# Side-chain changes in a minibinder against an antirestriction protein

The only cysteine of the target, an antirestriction protein, lies in a helix within the binding site, on a surface that mixes hydrophobic patches with many acidic side chains. The binder is a 69-residue miniprotein with three helices.

Target sequence: MHQNINTSEAIRLLKEDNYANWSWSGAQALVEYIEDLESSEDIRIEFDEVAFRCDFSEYSSALEAAQDYGFIPEDDEDEDDVESSAIAYLEDKTTVIKFEGGVIIQQF

Starting binder: NKLLIIKYYYDYYYNYIKRLRKIIIRHRARKKGLTSTETIKLKIKFEERNSSKRIYRRILYYLFKIFLQ

This is the structural model for those sequences.
Amino acid sequence: MHQNINTSEAIRLLKEDNYANWSWSGAQALVEYIEDLESSEDIRIEFDEVAFRCDFSEYSSALEAAQDYGFIPEDDEDEDDVESSAIAYLEDKTTVIKFEGGVIIQQF
Amino acid sequence: NKLLIIKYYYDYYYNYIKRLRKIIIRHRARKKGLTSTETIKLKIKFEERNSSKRIYRRILYYLFKIFLQ
């Protein structure tokens, strides 16, 4: 890794950031996203927890994130369909990182 | 003085995030197979959206927390 920080160390540094509320799964998802970006673009990205805290936010669901940006869910009973619509809403506007415990989005 | 230090780190983080967002947009354009013209339109769309007041206020918020606490 750039700066000799391995994946586990990067995740731990994010989780230990007292100014952020990264979950373990969210921190892992963000670090893996950045590592995939470095690999696919053949580029080095310096780890910086302050920059990541400023640029990204974790939410427990895409619906929660999308409502913060003005999404209005349709009146239906299927939570999975609402979540999928919220993901589509967000992906049209910004970067969305999906993981088992929620989503991380770039602030917009 | 503190204002000069805050401005220095504000410029640092603003430019860091700007560079990161360009990399991400290029990655998205490449994965979608966009032409050069379509990629430029995508960059403009997301740079305008991603340069909202929210990100600027967030950078300042954390810099003030770091340097004024």

All structures here are computed, and each gain or loss in binding is a prediction rather than a measurement.

Binder helix 1 lies along the target's Tyr33 to Phe56 stretch, helix 2 meets Asp92 to Thr94, and helix 3 crosses Cys54. Changes are always to the binder, and the partners they contact belong to the target. Each variant is made from and compared with the reference, the best design so far.

## Tyr13 to Trp, Arg21 to Ala, Phe46 to Ala

These changes in helices 1 and 2 are predicted to impair binding severely. Tyr13 rests on target Asp48, Val50 and Ala51, whereas Trp only grazes Asp48. Ala21 loses arginine's salt bridge to Asp55 and hydrogen bond to the Gln107 backbone, and Ala46 no longer reaches Lys93 or Thr94. Any of these losses could contribute.

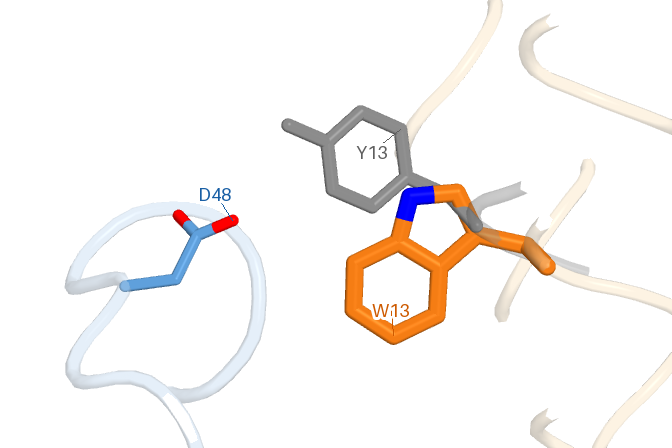
Tyr13 to Trp near target Asp48, with the old binder overlaid on the new pose; close-ups show old side chains in gray, new ones in orange and target residues in blue. In every panel, a dashed line is a polar contact in that particular model; only those that persist from model to model count as bonds in the text.

## Ile24 to Leu, Ile66 to Leu

The variant underperforms in silico. In helix 1, Leu24 keeps target Tyr33 and Leu37 but loses Thr95, and binder Arg28 loses its hydrogen bond to the Thr94 backbone. Position 66, in helix 3, is marginal with either residue. Leucine matches isoleucine in size, so its different branching may be responsible.

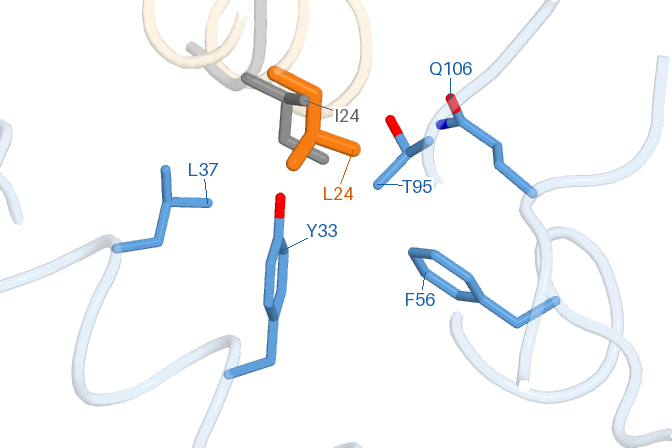
Ile24 to Leu among target Tyr33, Leu37, Phe56, Thr95 and Gln106.

## Ile24 to Ala, Asn50 to Phe

Predicted affinity increases, and the variant becomes the reference. Ala24 only brushes the target residues that isoleucine pressed against. In helix 2, Phe50 turns asparagine's glancing approach into packing with Thr94, Gln106 and Phe108. Binder Arg19 and His27 gain hydrogen bonds to the Arg44 backbone and Asp36, respectively. Less crowding at 24 or more buried surface at 50 could explain the gain.

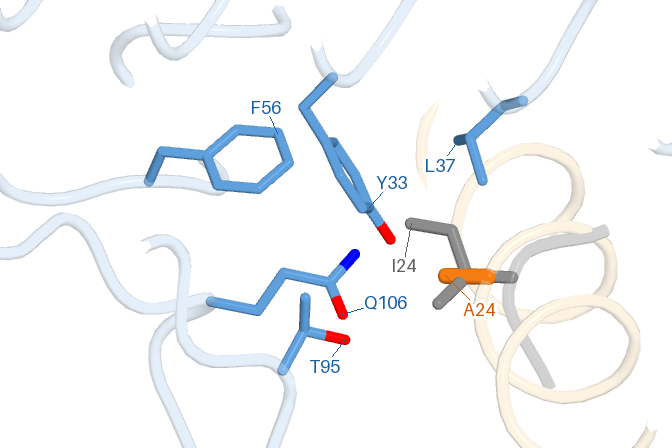
Ile24 to Ala among target Tyr33, Leu37, Phe56, Thr95 and Gln106.

## Tyr16 to Trp, Arg30 to His, Ile59 to Lys

Together these are expected to hurt. In helix 1, Trp16 adds contact with target Ile45 but forfeits tyrosine's hydrogen bond to the Glu46 backbone, while His30 reduces a salt bridge with Glu41 to a hydrogen bond. In helix 3, Lys59 abandons Cys54, whose largely nonpolar side chain probably suits isoleucine better.

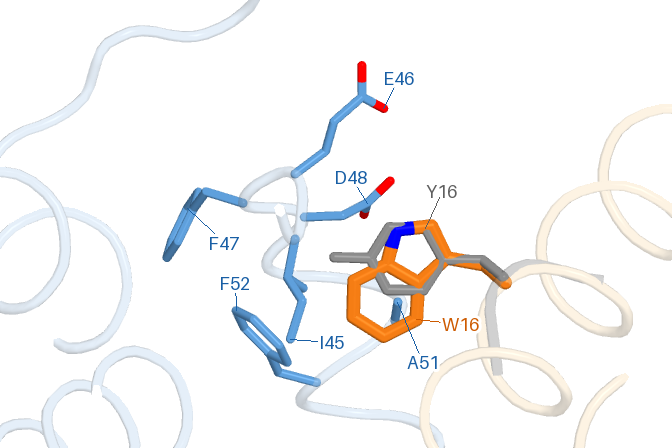
Tyr16 to Trp beside target Ile45, Glu46, Asp48, Ala51 and Phe52.

## Phe46 to Tyr, Tyr62 to Asn

Predicted binding is about unchanged, so the reference stays. Tyr46 gives up packing with target Asp92 and Lys93, keeps Thr94 and hydrogen-bonds to the Thr95 backbone. In helix 3, Asn62 leaves Tyr19 but stays against Arg53 and Cys54, adding a hydrogen bond to Arg53. The changes may both be neutral, or may cancel.

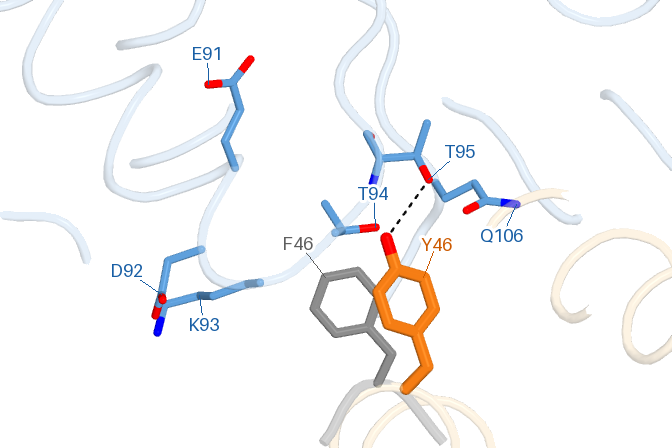
Phe46 to Tyr beside target Glu91 to Thr95 and Gln106.

## Phe50 to Val, Ile55 to Ala

This pair is predicted to be harmless, but is not adopted. Val50 loses the ring's contacts with target Thr94, Gln106 and Phe108, while position 55 in helix 3 remains peripheral. Binder Arg54 gains a salt bridge to Asp68, and Tyr12 a hydrogen bond to Asp48. These may compensate, or the ring may matter less than its contacts suggest.

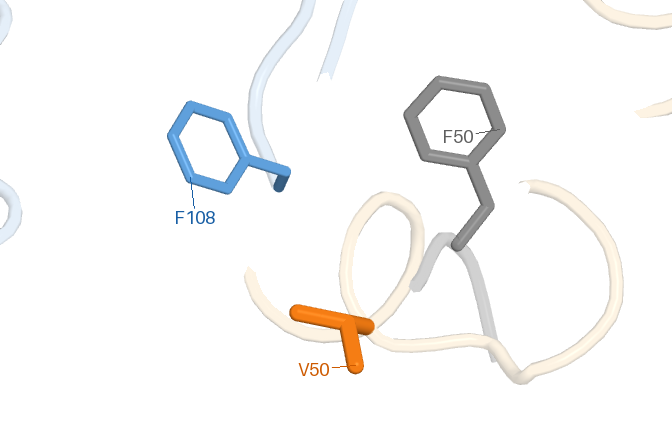
Phe50 to Val near target Phe108, with the old binder overlaid on the new pose.

## Tyr13 to Lys, Phe46 to Tyr

Predicted affinity decreases. Lys13 replaces a hydrogen bond to target Asp48 with a salt bridge but loses Ala51, and Tyr46 has no stable partner here. Even on this acidic surface, a new charge pair apparently does not repay the lost aromatic packing.

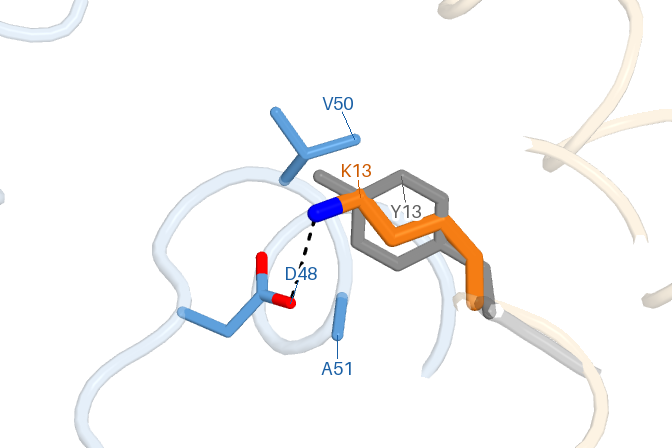
Tyr13 to Lys beside target Asp48, Val50 and Ala51.

## Ile23 to Val, Arg49 to His

The variant performs about like the reference in silico and is not kept. In helix 1, the shorter Val23 retains target Leu37, Glu41 and Ile43 but misses Ile45. In helix 2, His49 still meets Lys93 and Phe108, without arginine's positive charge beside the lysine. That relief may offset lost packing, including that of binder Phe50 with Thr94 and Phe108.

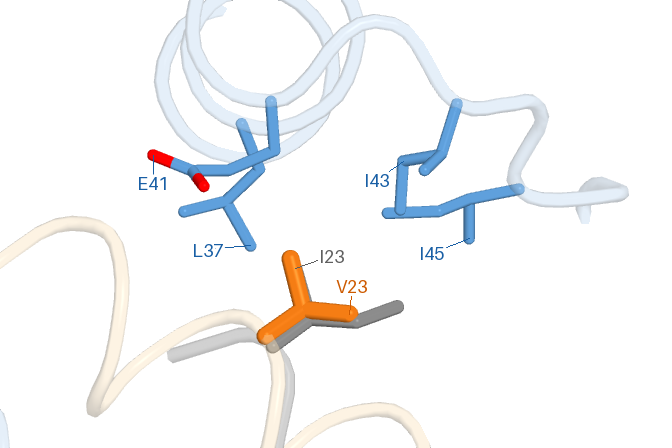
Ile23 to Val among target Leu37, Glu41, Ile43 and Ile45.

## Arg28 to Lys, Arg49 to Ile

These changes are predicted to improve binding, and both pass into the reference. At the end of helix 1 nearer the target's Glu91, Lys28 preserves hydrogen bonds to the Glu91 and Thr94 backbones and adds a salt bridge to Glu91. Ile49 keeps contact with Lys93 and Phe108 while removing the like-charge encounter. Both plausibly improve the charge match, though their shares cannot be separated.

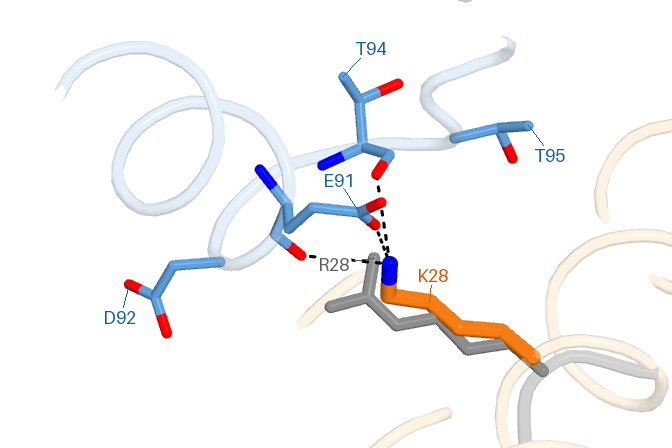
Arg28 to Lys beside target Glu91, Asp92, Thr94 and Thr95.

## His27 to Asn, Lys28 to Arg, Arg30 to Leu

This helix 1 variant is expected to hurt binding badly. Asn27 keeps target Leu37 and Ser40 but releases Asp36. Arg28 retains the backbone hydrogen bonds without the Glu91 salt bridge, and Leu30 cannot pair with Glu41. Weaker engagement of these carboxylates is the likely cost, despite a new salt bridge from binder Lys31 to Asp36.

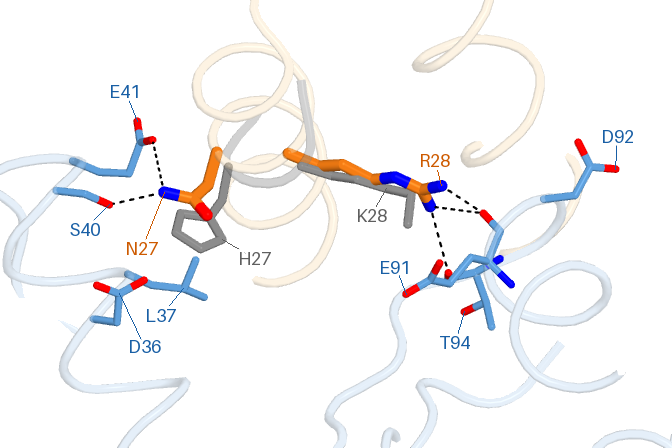
His27 to Asn and Lys28 to Arg near target Asp36, Leu37, Ser40, Glu41, Glu91 and Thr94.

## His27 to Lys, Arg54 to Met

The combination is predicted to be harmful. Lys27 forms a salt bridge with target Asp36 and still hydrogen-bonds to Ser40. In helix 3, Met54 exchanges arginine's hydrogen bond to Tyr69, and its packing with Tyr69 and Gln107, for contact with Phe108. Since position 27 remains well engaged, the loss may arise at 54, though neither change is isolated.

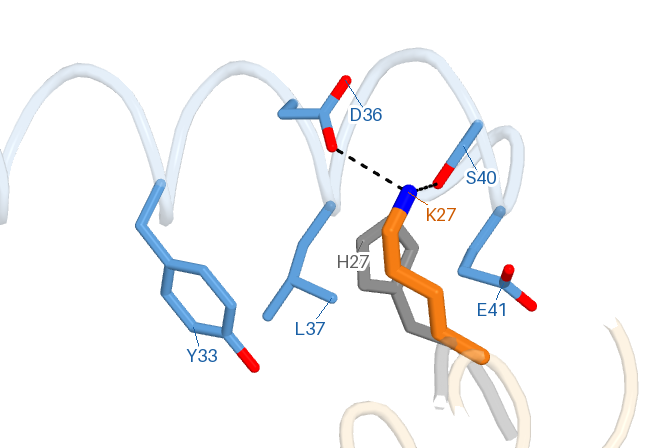
His27 to Lys among target Tyr33, Asp36, Leu37, Ser40 and Glu41.

## Ala24 to Ile, Lys65 to Ile

Predicted affinity decreases sharply. The restored Ile24 makes no steady contact, and Ile65 in helix 3 loses target Tyr19. Along helix 1, binder Leu20 parts from Phe52 and Ile23 from Leu37. Bulk at 24 may unseat this helix in the present background, although the change at 65 could also contribute.

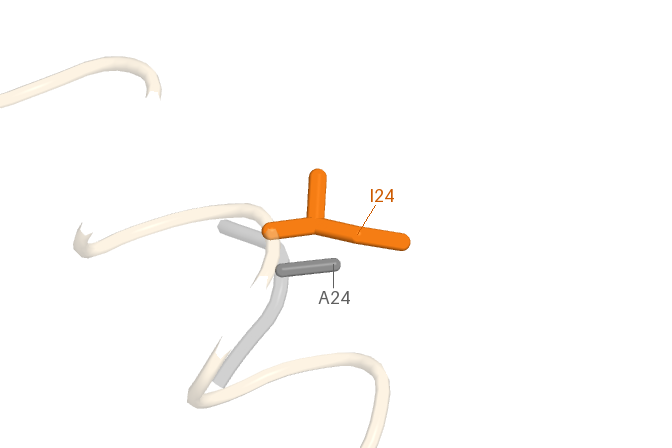
Ala24 to Ile, with the old binder overlaid on the new pose and no target residue near enough to draw.

## Ile23 to Tyr, Phe46 to Val

The variant underperforms by a wide margin in silico. Tyr23 keeps target Leu37, Glu41 and Ile43 but not Ile45. Val46 loses the Asp92 to Thr94 segment entirely, and nearby binder Phe50 loses Thr94 and Gln106. As with alanine, a short side chain at 46 seems unable to span the gap.

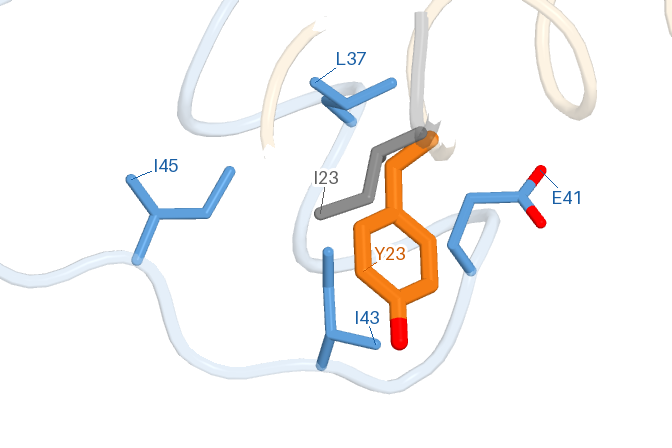
Ile23 to Tyr among target Leu37, Glu41, Ile43 and Ile45.

## Tyr12 to Pro, Ile49 to Ala, Phe50 to Tyr

These changes are predicted to impair binding. Ala49 still touches target Lys93 and Phe108, while Tyr50 keeps only Phe108. Tyr12 is barely at the interface, but proline lacks a backbone NH and may distort helix 1. Consistent with this, binder Tyr13 loses Asp48 and Arg21 loses its Asp55 salt bridge.

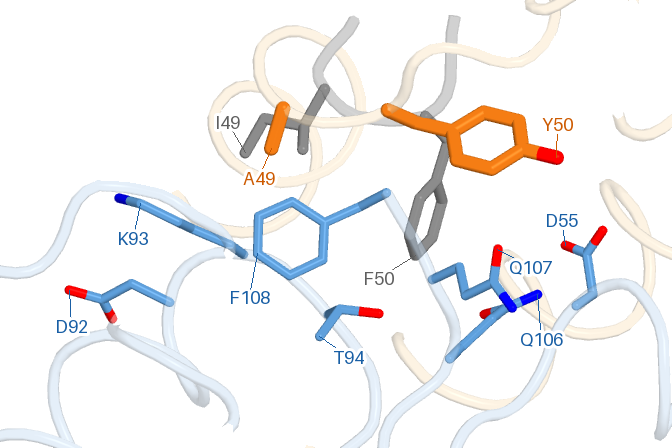
Phe50 to Tyr and Ile49 to Ala near target Lys93, Thr94, Gln106 and Phe108.

## Tyr61 to Lys, Tyr62 to Asn, Lys65 to Gln

This helix 3 variant outperforms the reference in silico and replaces it. Position 61 has no steady partner before or after. Asn62 trades target Tyr19 for Cys54 and a hydrogen bond to Arg53, Gln65 keeps Tyr19, and binder Ile66 settles against Val50. A compact polar residue may suit Arg53, but Asn62 gave no net gain alongside Tyr46, so the credit stays with the set.

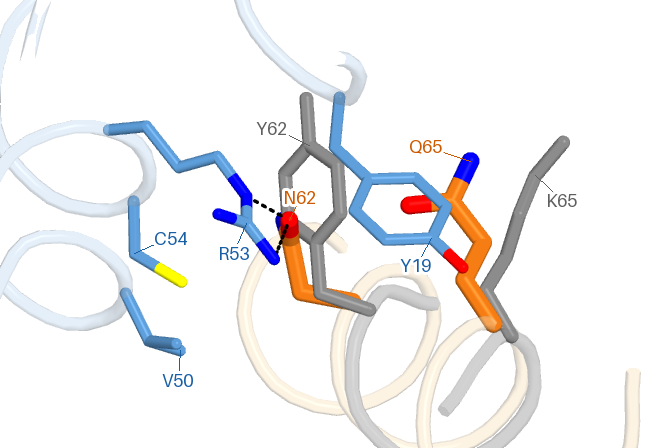
Tyr62 to Asn and Lys65 to Gln beside target Tyr19, Val50, Arg53 and Cys54.

## Ile23 to Leu, Phe46 to Tyr

The pair is expected to hurt. Leu23 holds target Glu41, Ile43 and Ile45 but loses Leu37, while Tyr46 keeps Thr94 without Asp92 or Lys93. Binder His27 also loses its hydrogen bond to Asp36. Modest shifts in shape appear to loosen both patches.

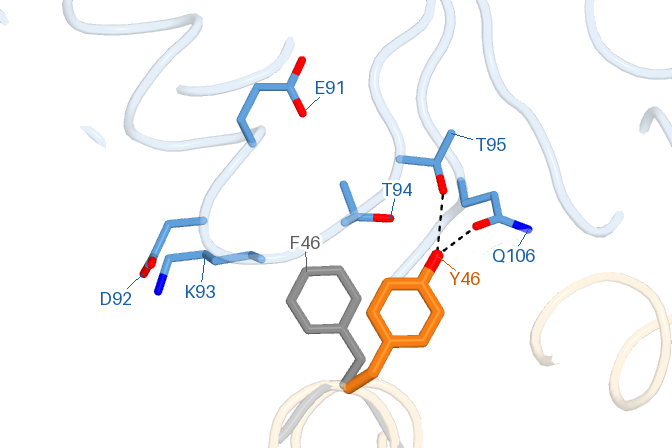
Phe46 to Tyr beside target Glu91 to Thr95 and Gln106.

## Ile23 to Leu, Phe46 to Tyr, Ser52 to Tyr

Predicted affinity again falls below that of the reference. Leu23 misses target Leu37, and Tyr46 loses Asp92 while hydrogen-bonding to the Glu91 backbone. In the loop after helix 2, Tyr52 loses serine's faint contact with Phe108, and binder Phe50 disengages too. The added ring evidently supplies no replacement packing.

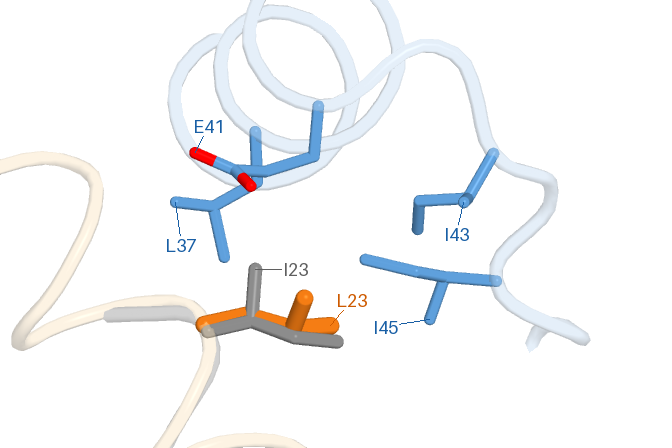
Ile23 to Leu among target Leu37, Glu41, Ile43 and Ile45.

## Ile23 to Leu, Phe46 to Tyr, Arg54 to Glu

This variant also underperforms in silico. Leu23 and Tyr46 behave as in the preceding variant, and Glu54 loses target Tyr69 and Gln107. A carboxylate should be poorly suited near Asp68, but the other two changes are already predicted to be harmful without it, so its own cost is unclear.

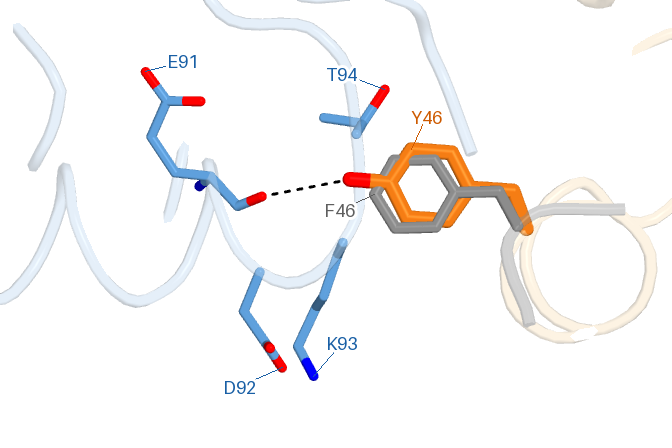
Phe46 to Tyr beside target Glu91, Asp92, Lys93 and Thr94.

## Ile23 to Asn, Phe46 to His

These changes are predicted to be harmful. Asn23 retains target Leu37 and Ile43 but loses Glu41 and Ile45, and His46 touches only Thr94. Binder Arg26 also loses its salt bridge to Glu41. Both replacements are more polar and probably cover the nonpolar surfaces less well.

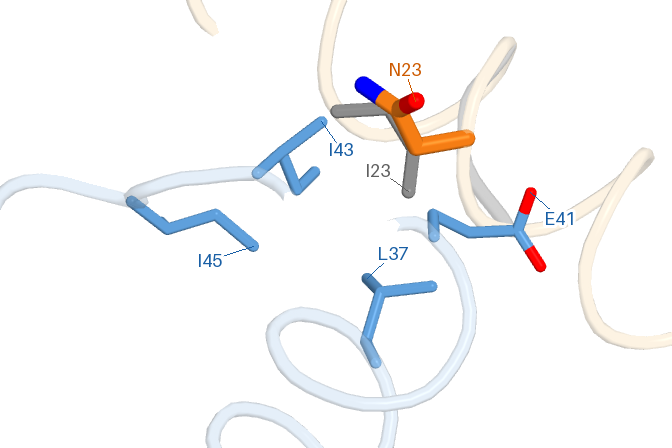
Ile23 to Asn among target Leu37, Glu41, Ile43 and Ile45.

## The final design

The best design carries Ile24 to Ala, Arg28 to Lys, Arg49 to Ile, Asn50 to Phe, Tyr61 to Lys, Tyr62 to Asn and Lys65 to Gln. It far outperforms the starting binder in silico, and its interface is predicted with confidence.

Final binder: NKLLIIKYYYDYYYNYIKRLRKIAIRHKARKKGLTSTETIKLKIKFEEIFSSKRIYRRILKNLFQIFLQ

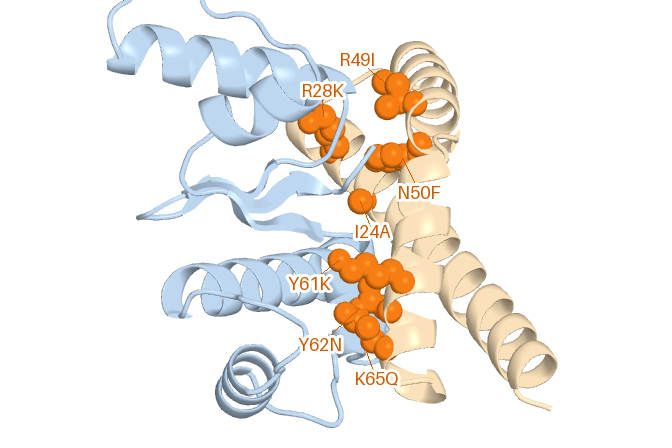
The final complex, with the target in pale blue, the binder in pale orange and side chains that differ from the start as orange spheres.

## What the predictions favor against this target

Because changes came in groups, these preferences are inferred. Helix 1 carries much of the interface. The predictions favor tyrosines at binder positions 13 and 16 over target Asp48 and Ala51, leucine at 20 against Phe52 and Phe56, isoleucine or valine at 23, and a small residue at 24. Around this core, Arg21, Arg26, Lys28 and Arg30 pair with the target's Asp55, Glu41 and Glu91, and His27 hydrogen-bonds to Asp36 and Ser40.

In helix 2, they favor phenylalanine at 46 against target Asp92 to Thr94, beside the Lys45 salt bridge to Asp92, and an uncharged residue at 49 near Lys93. Position 50 accepts phenylalanine or valine. In helix 3, the favored design has arginines at 54 and 58 for hydrogen bonding, isoleucine at 59 against target Cys54, and neutral polar residues at 62 and 65 by Arg53 and Tyr19.

The predictions argue against bulk at 24, short side chains at 46, proline within helix 1, and removing the basic residues that meet target carboxylates. Added positive charge is no dependable remedy, since variants can gain a salt bridge and still lose predicted affinity.